The target is a phosphopantetheinyl transferase (holo-ACP synthase), an enzyme that attaches the phosphopantetheine arm of coenzyme A to carrier proteins.

Target sequence: MVGNDLVDLNEARRTSNWQRPRYLDKIFTSNEQGYIKDAENSFRMIWRLWSMKEAAYKLYTQIYPNRFYNPLGLECEVTDQSGLVKFKDFLCYVETKETLHYILSEARLNPQSLGSAIIKFKCTGQREQSEELKTRLLHGVNDSYQLKKNKMGVPSLTNGKQLLSVSLTHHGSYGAFVIG

The site is mostly helical. It includes an aromatic and aliphatic patch (Y23, I27, W47, W50), basic residues (R20, R22, K26, R127) and acidic ones (D5, E11, E54). The binder is a 76-residue minibinder that meets it mainly through helices 3 and 4 and the adjoining loops.

Starting sequence: SMLEKLKSLSKSEAKRKLRAAADELKEQDLIGDSAYNHAFTFIDLDDEDFTDGDIAFVLYILQKANKEVADKTLNQ

Predicted starting complex, target first:
Amino acid sequence: MVGNDLVDLNEARRTSNWQRPRYLDKIFTSNEQGYIKDAENSFRMIWRLWSMKEAAYKLYTQIYPNRFYNPLGLECEVTDQSGLVKFKDFLCYVETKETLHYILSEARLNPQSLGSAIIKFKCTGQREQSEELKTRLLHGVNDSYQLKKNKMGVPSLTNGKQLLSVSLTHHGSYGAFVIG
Amino acid sequence: SMLEKLKSLSKSEAKRKLRAAADELKEQDLIGDSAYNHAFTFIDLDDEDFTDGDIAFVLYILQKANKEVADKTLNQ
């Protein structure tokens, strides 16, 4: 079971009105707002926490397929580049990679490495980027695997006998996938 | 402008239109999961908590995903 979320920092800087009144209160708990206030770069911490919540939610929906999204209920704890997300009695581990250009969070049930890749797109269309990302994913696995979505839209890789968990994400000029 | 039209509506009616546009974009595979969830974080607020700034932010998310489809749906 895996989840991921990528944030293109240039796109996020141009497109978010995160400094408006009460924006943070609607997404982040008081403890998380403490992380944002104390961070060396509050903008990066905001998007790290957001990407952690999204990655964890995607993992959660692989276990419990439902369409409920409540970022206040997805409590993040961070230490260096690692962290965890709690939601009721659910818990997952998140590793976050930050570069000059993007933030990528990857969620898993156990604190271990995942197979992942990051792509910089040349195309700008949503569907074109989604197709390029899927093509890159399938090139990275055995030819016998196909990408399938269940009735709730949750993706997986299957060869008819084995099932691999997968998560895909893209934002701005970047995309990523993770295989569990 | 589309923003001024939405701000002139009741909060309940603005949310209804924004929800319909978000769902149409999702149905057409024109909006990613993160952007969709980001929009619904605000759309699903109680009316007394849903501000004009939230309207502007949600509209921006939807138009960034696909302006033509967003605007068409919002005008219906």
């Amino acid at each position: 079971m895996v989840g991921n979320d990528l944030v293109d920092l240039n796109e996020a800087r141009r497109t978010s009105n995160w400094q408006r009144p009460r924006y943070l209160d609607k997404i982040f708990t008081s403890n998380e707002q403490g992380y944002i206030k104390d961070a060396e770069n509050s903008f990066r911490m905001i998007w790290r926490l957001w990407s952690m919540k999204e990655a964890a939610y995607k993992l959660y929906t692989q276990i419990y397929p439902n369409r409920f999204y409540n970022p206040l209920g997805l409590e993040c704890e961070v230490t260096d580049q690692s962290g965890l997300v709690k939601f009721k009695d659910f818990l997952c581990y998140v590793e976050t990679k930050e570069t000059l250009h993007y933030i990528l969070s990857e969620a898993r049930l156990n604190p271990q490495s995942l197979g992942s890749a990051i792509i910089k797109f040349k195309c700008t269309g949503q569907r074109e980027q989604s197709e390029e990302l899927k093509t890159r994913l399938l090139h990275g696995v055995n030819d016998s695997y196909q990408l399938k979505k269940n009735k709730m839209g949750v993706p997986s890789l299957t060869n008819g006998k084995q099932l691999l968990s997968v998560s895909l994400t893209h934002h701005g000029s970047y995309g990523a996938f993770v295989i569990g | 402008s589309m923003l001024e039209k939405l701000k002139s509506l009741s909060k309940s009616e603005a949310k209804r239109k924004l929800r319909a546009a978000a769902d149409e974009l999702k149905e057409q595979d024109l909006i990613g999961d993160s952007a969709y969830n980001h929009a619904f974080t605000f759309i699903d607020l109680d009316d007394e908590d849903f501000t004009d700034g939230d309207i502007a932010f949600v509209l921006y998310i939807l138009q960034k995903a696909n302006k033509e489809v967003a605007d068409k749906t919002l005008n219906q």

All structures and binding outcomes described here come from computational prediction, and none is measured. Each mutant is built on and compared with the working design, the best so far. Mutations always refer to the binder.

The mutant F57D comes out ahead in the prediction. On helix 4, phenylalanine rests against target R20 and Y23, whereas aspartate forms a salt bridge with that arginine. The charge pair apparently outweighs the lost packing, and D57 enters the working design.

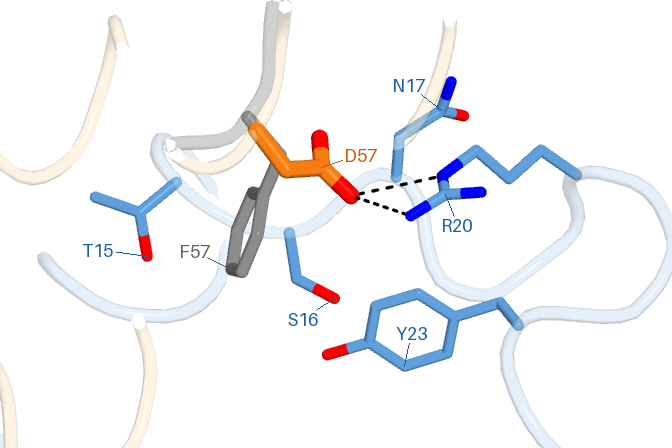
F57D is shown with the old side chain in gray, the new one in orange and target residues, including N17, R20 and Y23, in blue. In every panel, a dashed line is a polar contact in that particular model; only those that persist from model to model count as bonds in the text.

K26M, on helix 2, comes out level with the working design. Neither lysine nor methionine holds a lasting contact with the target, which may explain the indifference, although binder D23 and Y36 lose their links to target R67. The binder keeps its lysine.

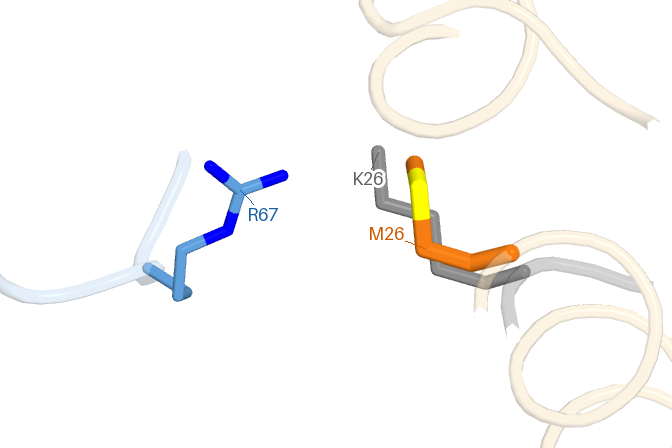
The binder mutation K26M is shown with target R67.

With L45S, in the loop after helix 3, the design comes out ahead. Leucine lies against target K26, which serine only grazes. Elsewhere, binder T41 takes up packing against that lysine and binder H38 gains contact with target W47, so the benefit may be indirect. S45 is carried forward.

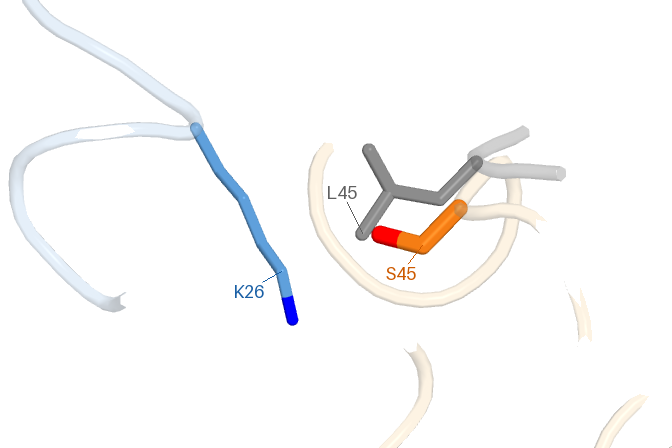
L45S is shown beside target K26.

The mutant combining Q28N, L30T, S34R and F42D comes out far behind. Beforehand, binder Q28 and L30 contact target R127, binder S34 hydrogen-bonds to target D5 and W50, and binder F42 sits against target Y23 and K26. Afterwards, the binder cannot be placed reliably. A bulky arginine at 34 or a charge replacing the ring at 42 could be responsible, but the effects cannot be separated. All four mutations are dropped.

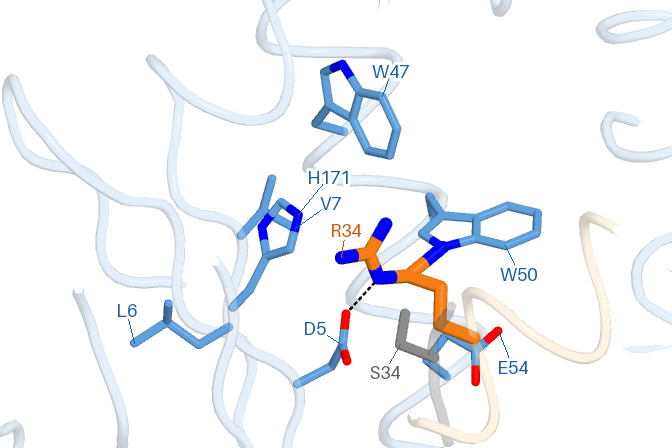
S34R is shown among target D5, V7, W47, W50 and E54.

Together, N37K and S45W put the design far behind in the prediction. On helix 3, asparagine hydrogen-bonds to target E54 and R67, while lysine makes a salt bridge to the glutamate. Tryptophan adds packing against target K26 and L72, but binder S34, Y36 and T41 each lose packing. The larger side chains may unsettle their neighbors, a reminder that a new salt bridge guarantees nothing. Neither is kept.

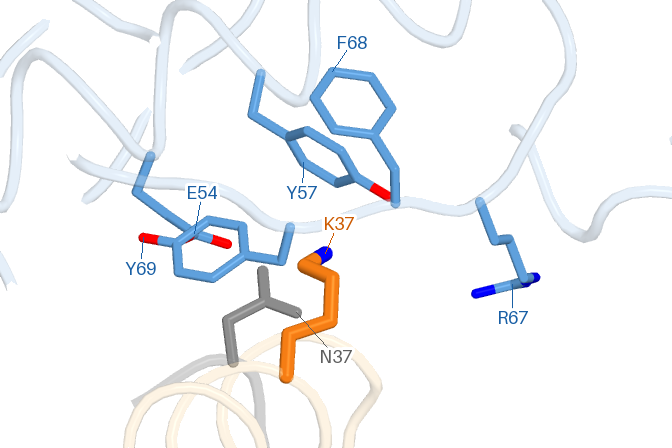
N37K is shown with target E54, Y57, R67 and Y69.

The pair H38L and K64S comes out ahead. Leucine gives up histidine's hydrogen bond to target Y23, stays against target W47 and W50, and also reaches target I27. On helix 4, serine replaces a salt bridge to target E11 with a hydrogen bond. A nonpolar side chain plausibly suits the tryptophan patch, though the gain belongs to the pair, and both join the working design.

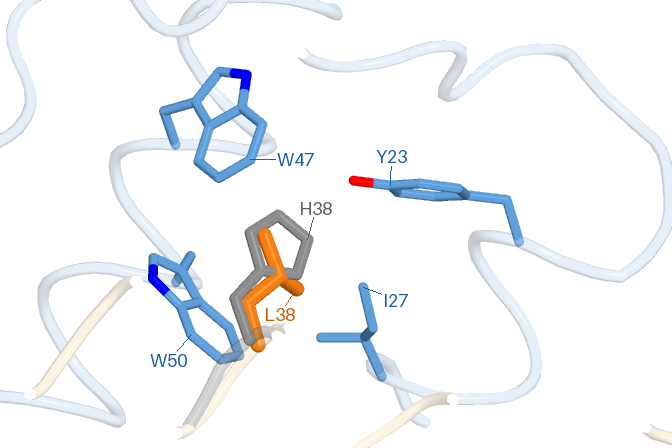
H38L is shown with target Y23, I27, W47 and W50.

F42V, on helix 3, comes out far behind. The phenyl ring spans target Y23 and K26, but valine reaches only the tyrosine, and binder D49 loses its salt bridge to target R22. Valine is probably too short to fill this space, so F42 stays.

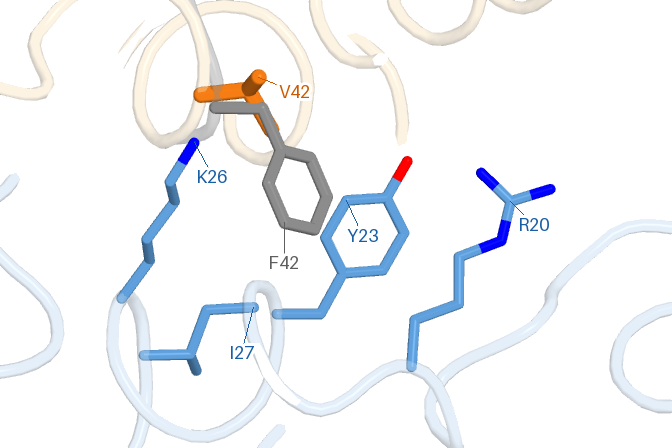
F42V is shown with target R20, Y23, K26 and I27.

The prediction for L38F is about even with the working design. Both side chains nestle against target I27, W47 and W50, suggesting that this patch accepts an aliphatic or an aromatic partner. L38 is retained.

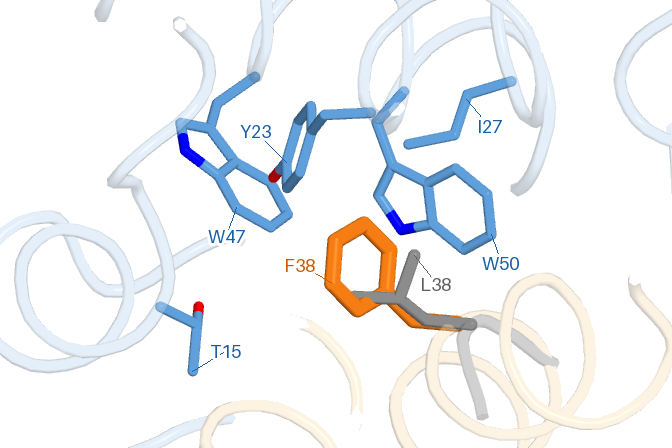
L38F is shown near target Y23, I27, W47 and W50.

Combining D29S with D54A leaves the mutant far behind, with no dependable placement on the target. The loop residue D29 only brushes target Q126, R127 and S130, whereas D54, on helix 4, forms salt bridges with target R20 and K26. Losing those bridges is the likelier cause, though D54A is not tested alone. Both aspartates stay.

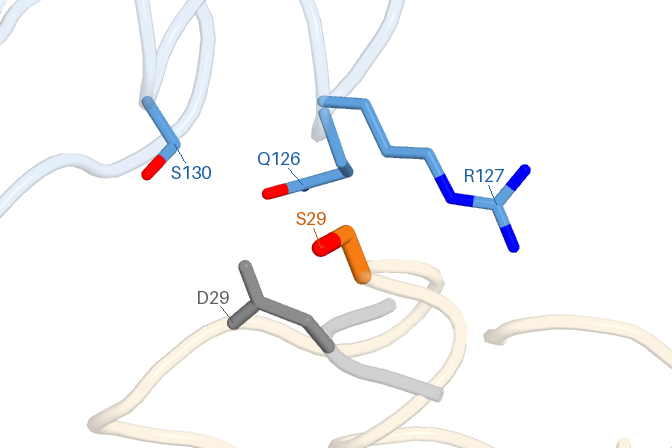
D29S is shown with target Q126, R127 and S130.

L30E, in the loop before helix 3, comes out ahead in the prediction. Leucine and glutamate alike make only glancing contact with target Q126 and R127, so direct contacts explain little. An acid may suit the nearby arginine, and new hydrogen bonds link binder D29 to target S130 and binder S45 to target K26. The working design takes E30.

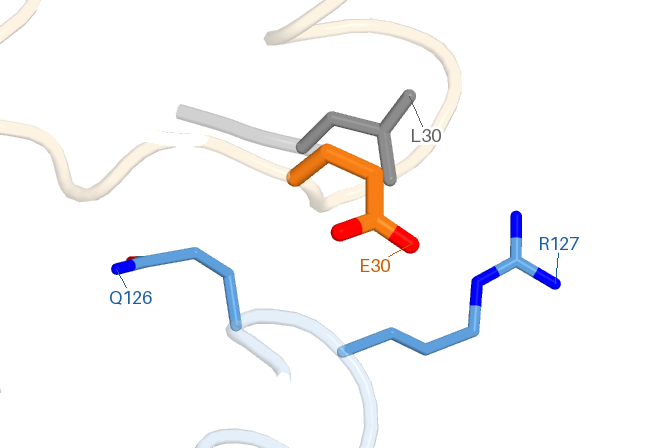
L30E is shown beside target Q126 and R127.

T51D, in the loop before helix 4, leaves the prediction essentially unchanged. Threonine hardly reaches target R20, while aspartate forms salt bridges with target R20 and R22. However, binder S45 and D49 lose polar contacts with target K26, perhaps cancelling the gain. The mutation is set aside.

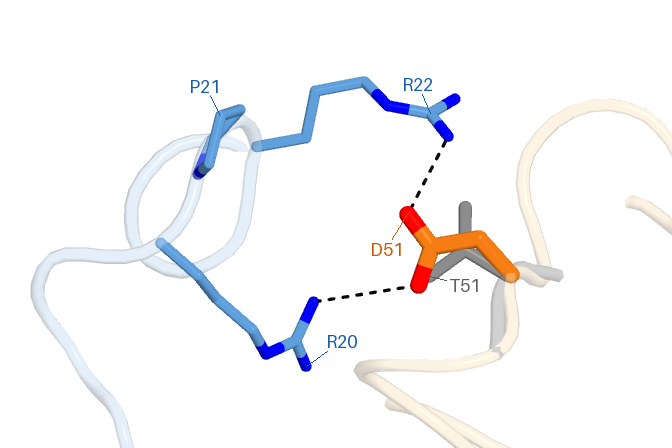
T51D is shown with target R20, P21 and R22.

A mutant carrying F40S, S45L, Y60T and A65S comes out ahead. Threonine settles against target T15, which tyrosine only skims, and the restored L45 trades a hydrogen bond to target K26 for packing. Position 40 has no lasting target contact, and position 65 remains at the fringe of target Q126. Binder F42 also gains contact with target I27. No single mutation can be credited, and all four are carried forward.

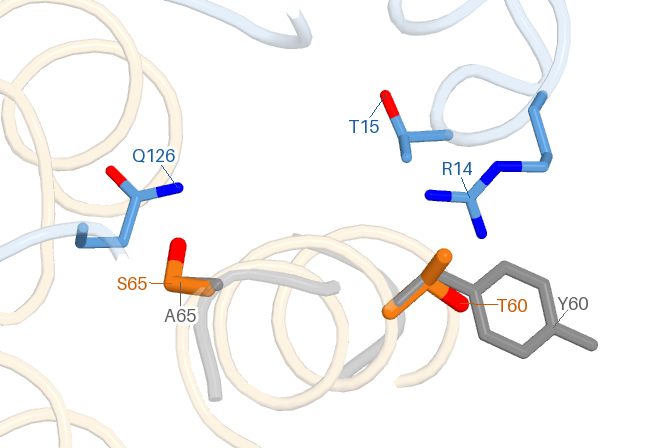
Y60T and A65S are shown with target R14, T15 and Q126.

With S34Y, on helix 3, the design comes out behind. Serine's hydrogen bonds to target D5 and W50 give way to ring packing against target V7, W47, W50 and H171. A small, well-placed hydroxyl seems more useful here than extra contact surface, and S34 stays.

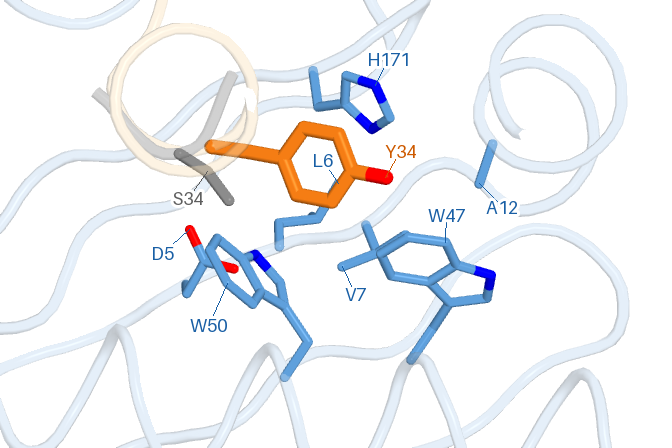
S34Y is shown among target D5, V7, W47, W50 and H171.

The combination of S8G, L38K, F42L and T51D comes out far behind. Position 8, on helix 1, makes no stable contact, and D51 gains salt bridges to target R20 and K26. K38 hydrogen-bonds to target Y23 but brings a charge into the tryptophan patch, while L42 loses the ring's packing against target Y23, K26 and I27. These two helix 3 mutations are the likeliest causes, though neither is isolated. The working design is unchanged.

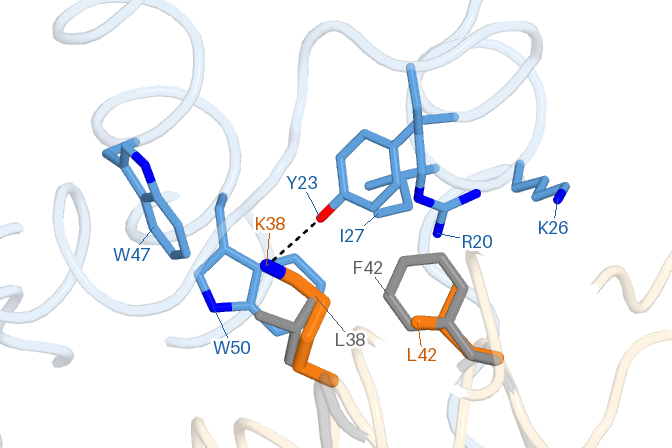
L38K and F42L are shown with target Y23, K26, I27, W47 and W50.

F42V, made in the present working design, again comes out far behind. Of target Y23, K26 and I27, valine holds only the tyrosine. The same result in two backgrounds strengthens the inference that the ring's reach matters, and F42 is kept.

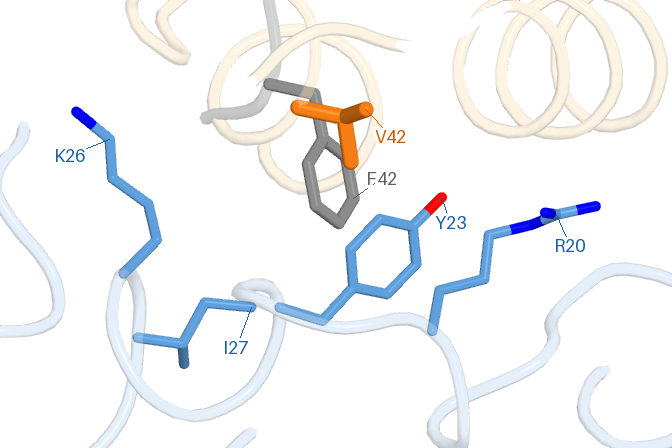
F42V is shown beside target R20, Y23, K26 and I27.

The mutant with G32N, S34I, D49E and G53Y comes out far behind in the prediction. Position 32 remains peripheral, and I34 replaces the hydrogen bonds to target D5 and W50 with packing. E49 lacks aspartate's salt bridge to target R22, while Y53 leans on target R20 and P21 but loses glycine's backbone hydrogen bond to that arginine. The lost polar contacts may together explain the result, and none of these mutations is kept.

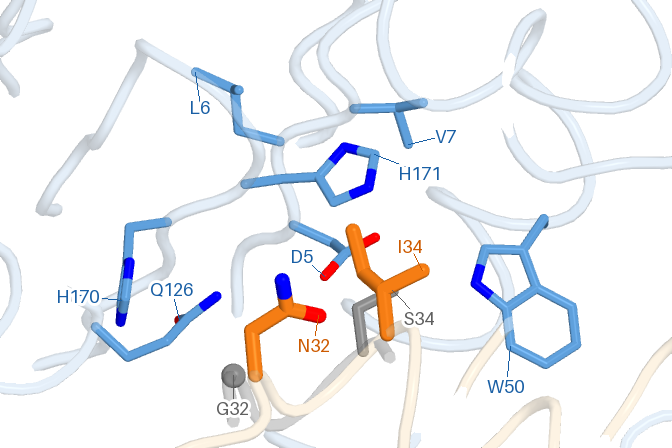
S34I and G32N are shown with target D5, V7, W50, H170 and H171.

The best design overall carries L30E, H38L, F40S, F57D, Y60T, K64S and A65S. It comes out far ahead of the starting design, and its interface is predicted with confidence.

Final sequence: SMLEKLKSLSKSEAKRKLRAAADELKEQDEIGDSAYNLASTFIDLDDEDFTDGDIADVLTILQSSNKEVADKTLNQ

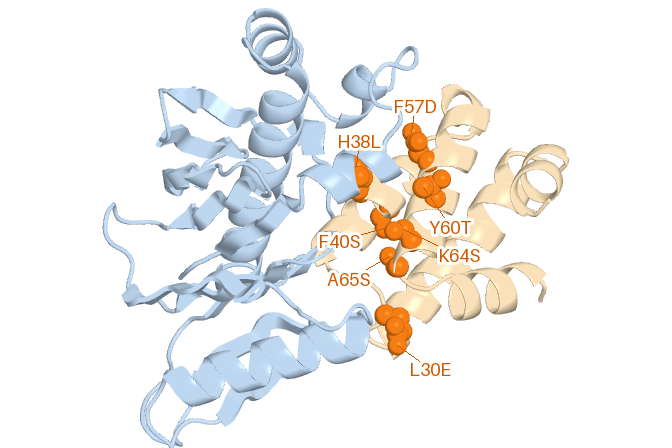
The whole final complex is shown with the target in pale blue, the binder in pale orange and the side chains that differ from the start as orange spheres.

Against this target, the predictions favor a hydrophobic center on helix 3: phenylalanine at 42 against target Y23, K26 and I27, and leucine or phenylalanine at 38 against target W47 and W50. Beside it they favor small polar residues, with serine at 34 hydrogen-bonding to target D5 and W50, and asparagine at 37 to target E54.

Around that center they favor acids facing the target's basic residues. Aspartates at 49, 54 and 57 engage target R20, R22 and K26, and in the final model glutamate at 30 pairs with target R127, although a further acid at 51 brings no net gain. Position 45 accepts leucine or serine, and small hydroxyl side chains fit at 60 and 64. The clearest changes to avoid are shrinking F42 and enlarging S34. Combined mutants also caution against removing the charge at 54, placing lysine at 37 or 38, or putting tryptophan at 45.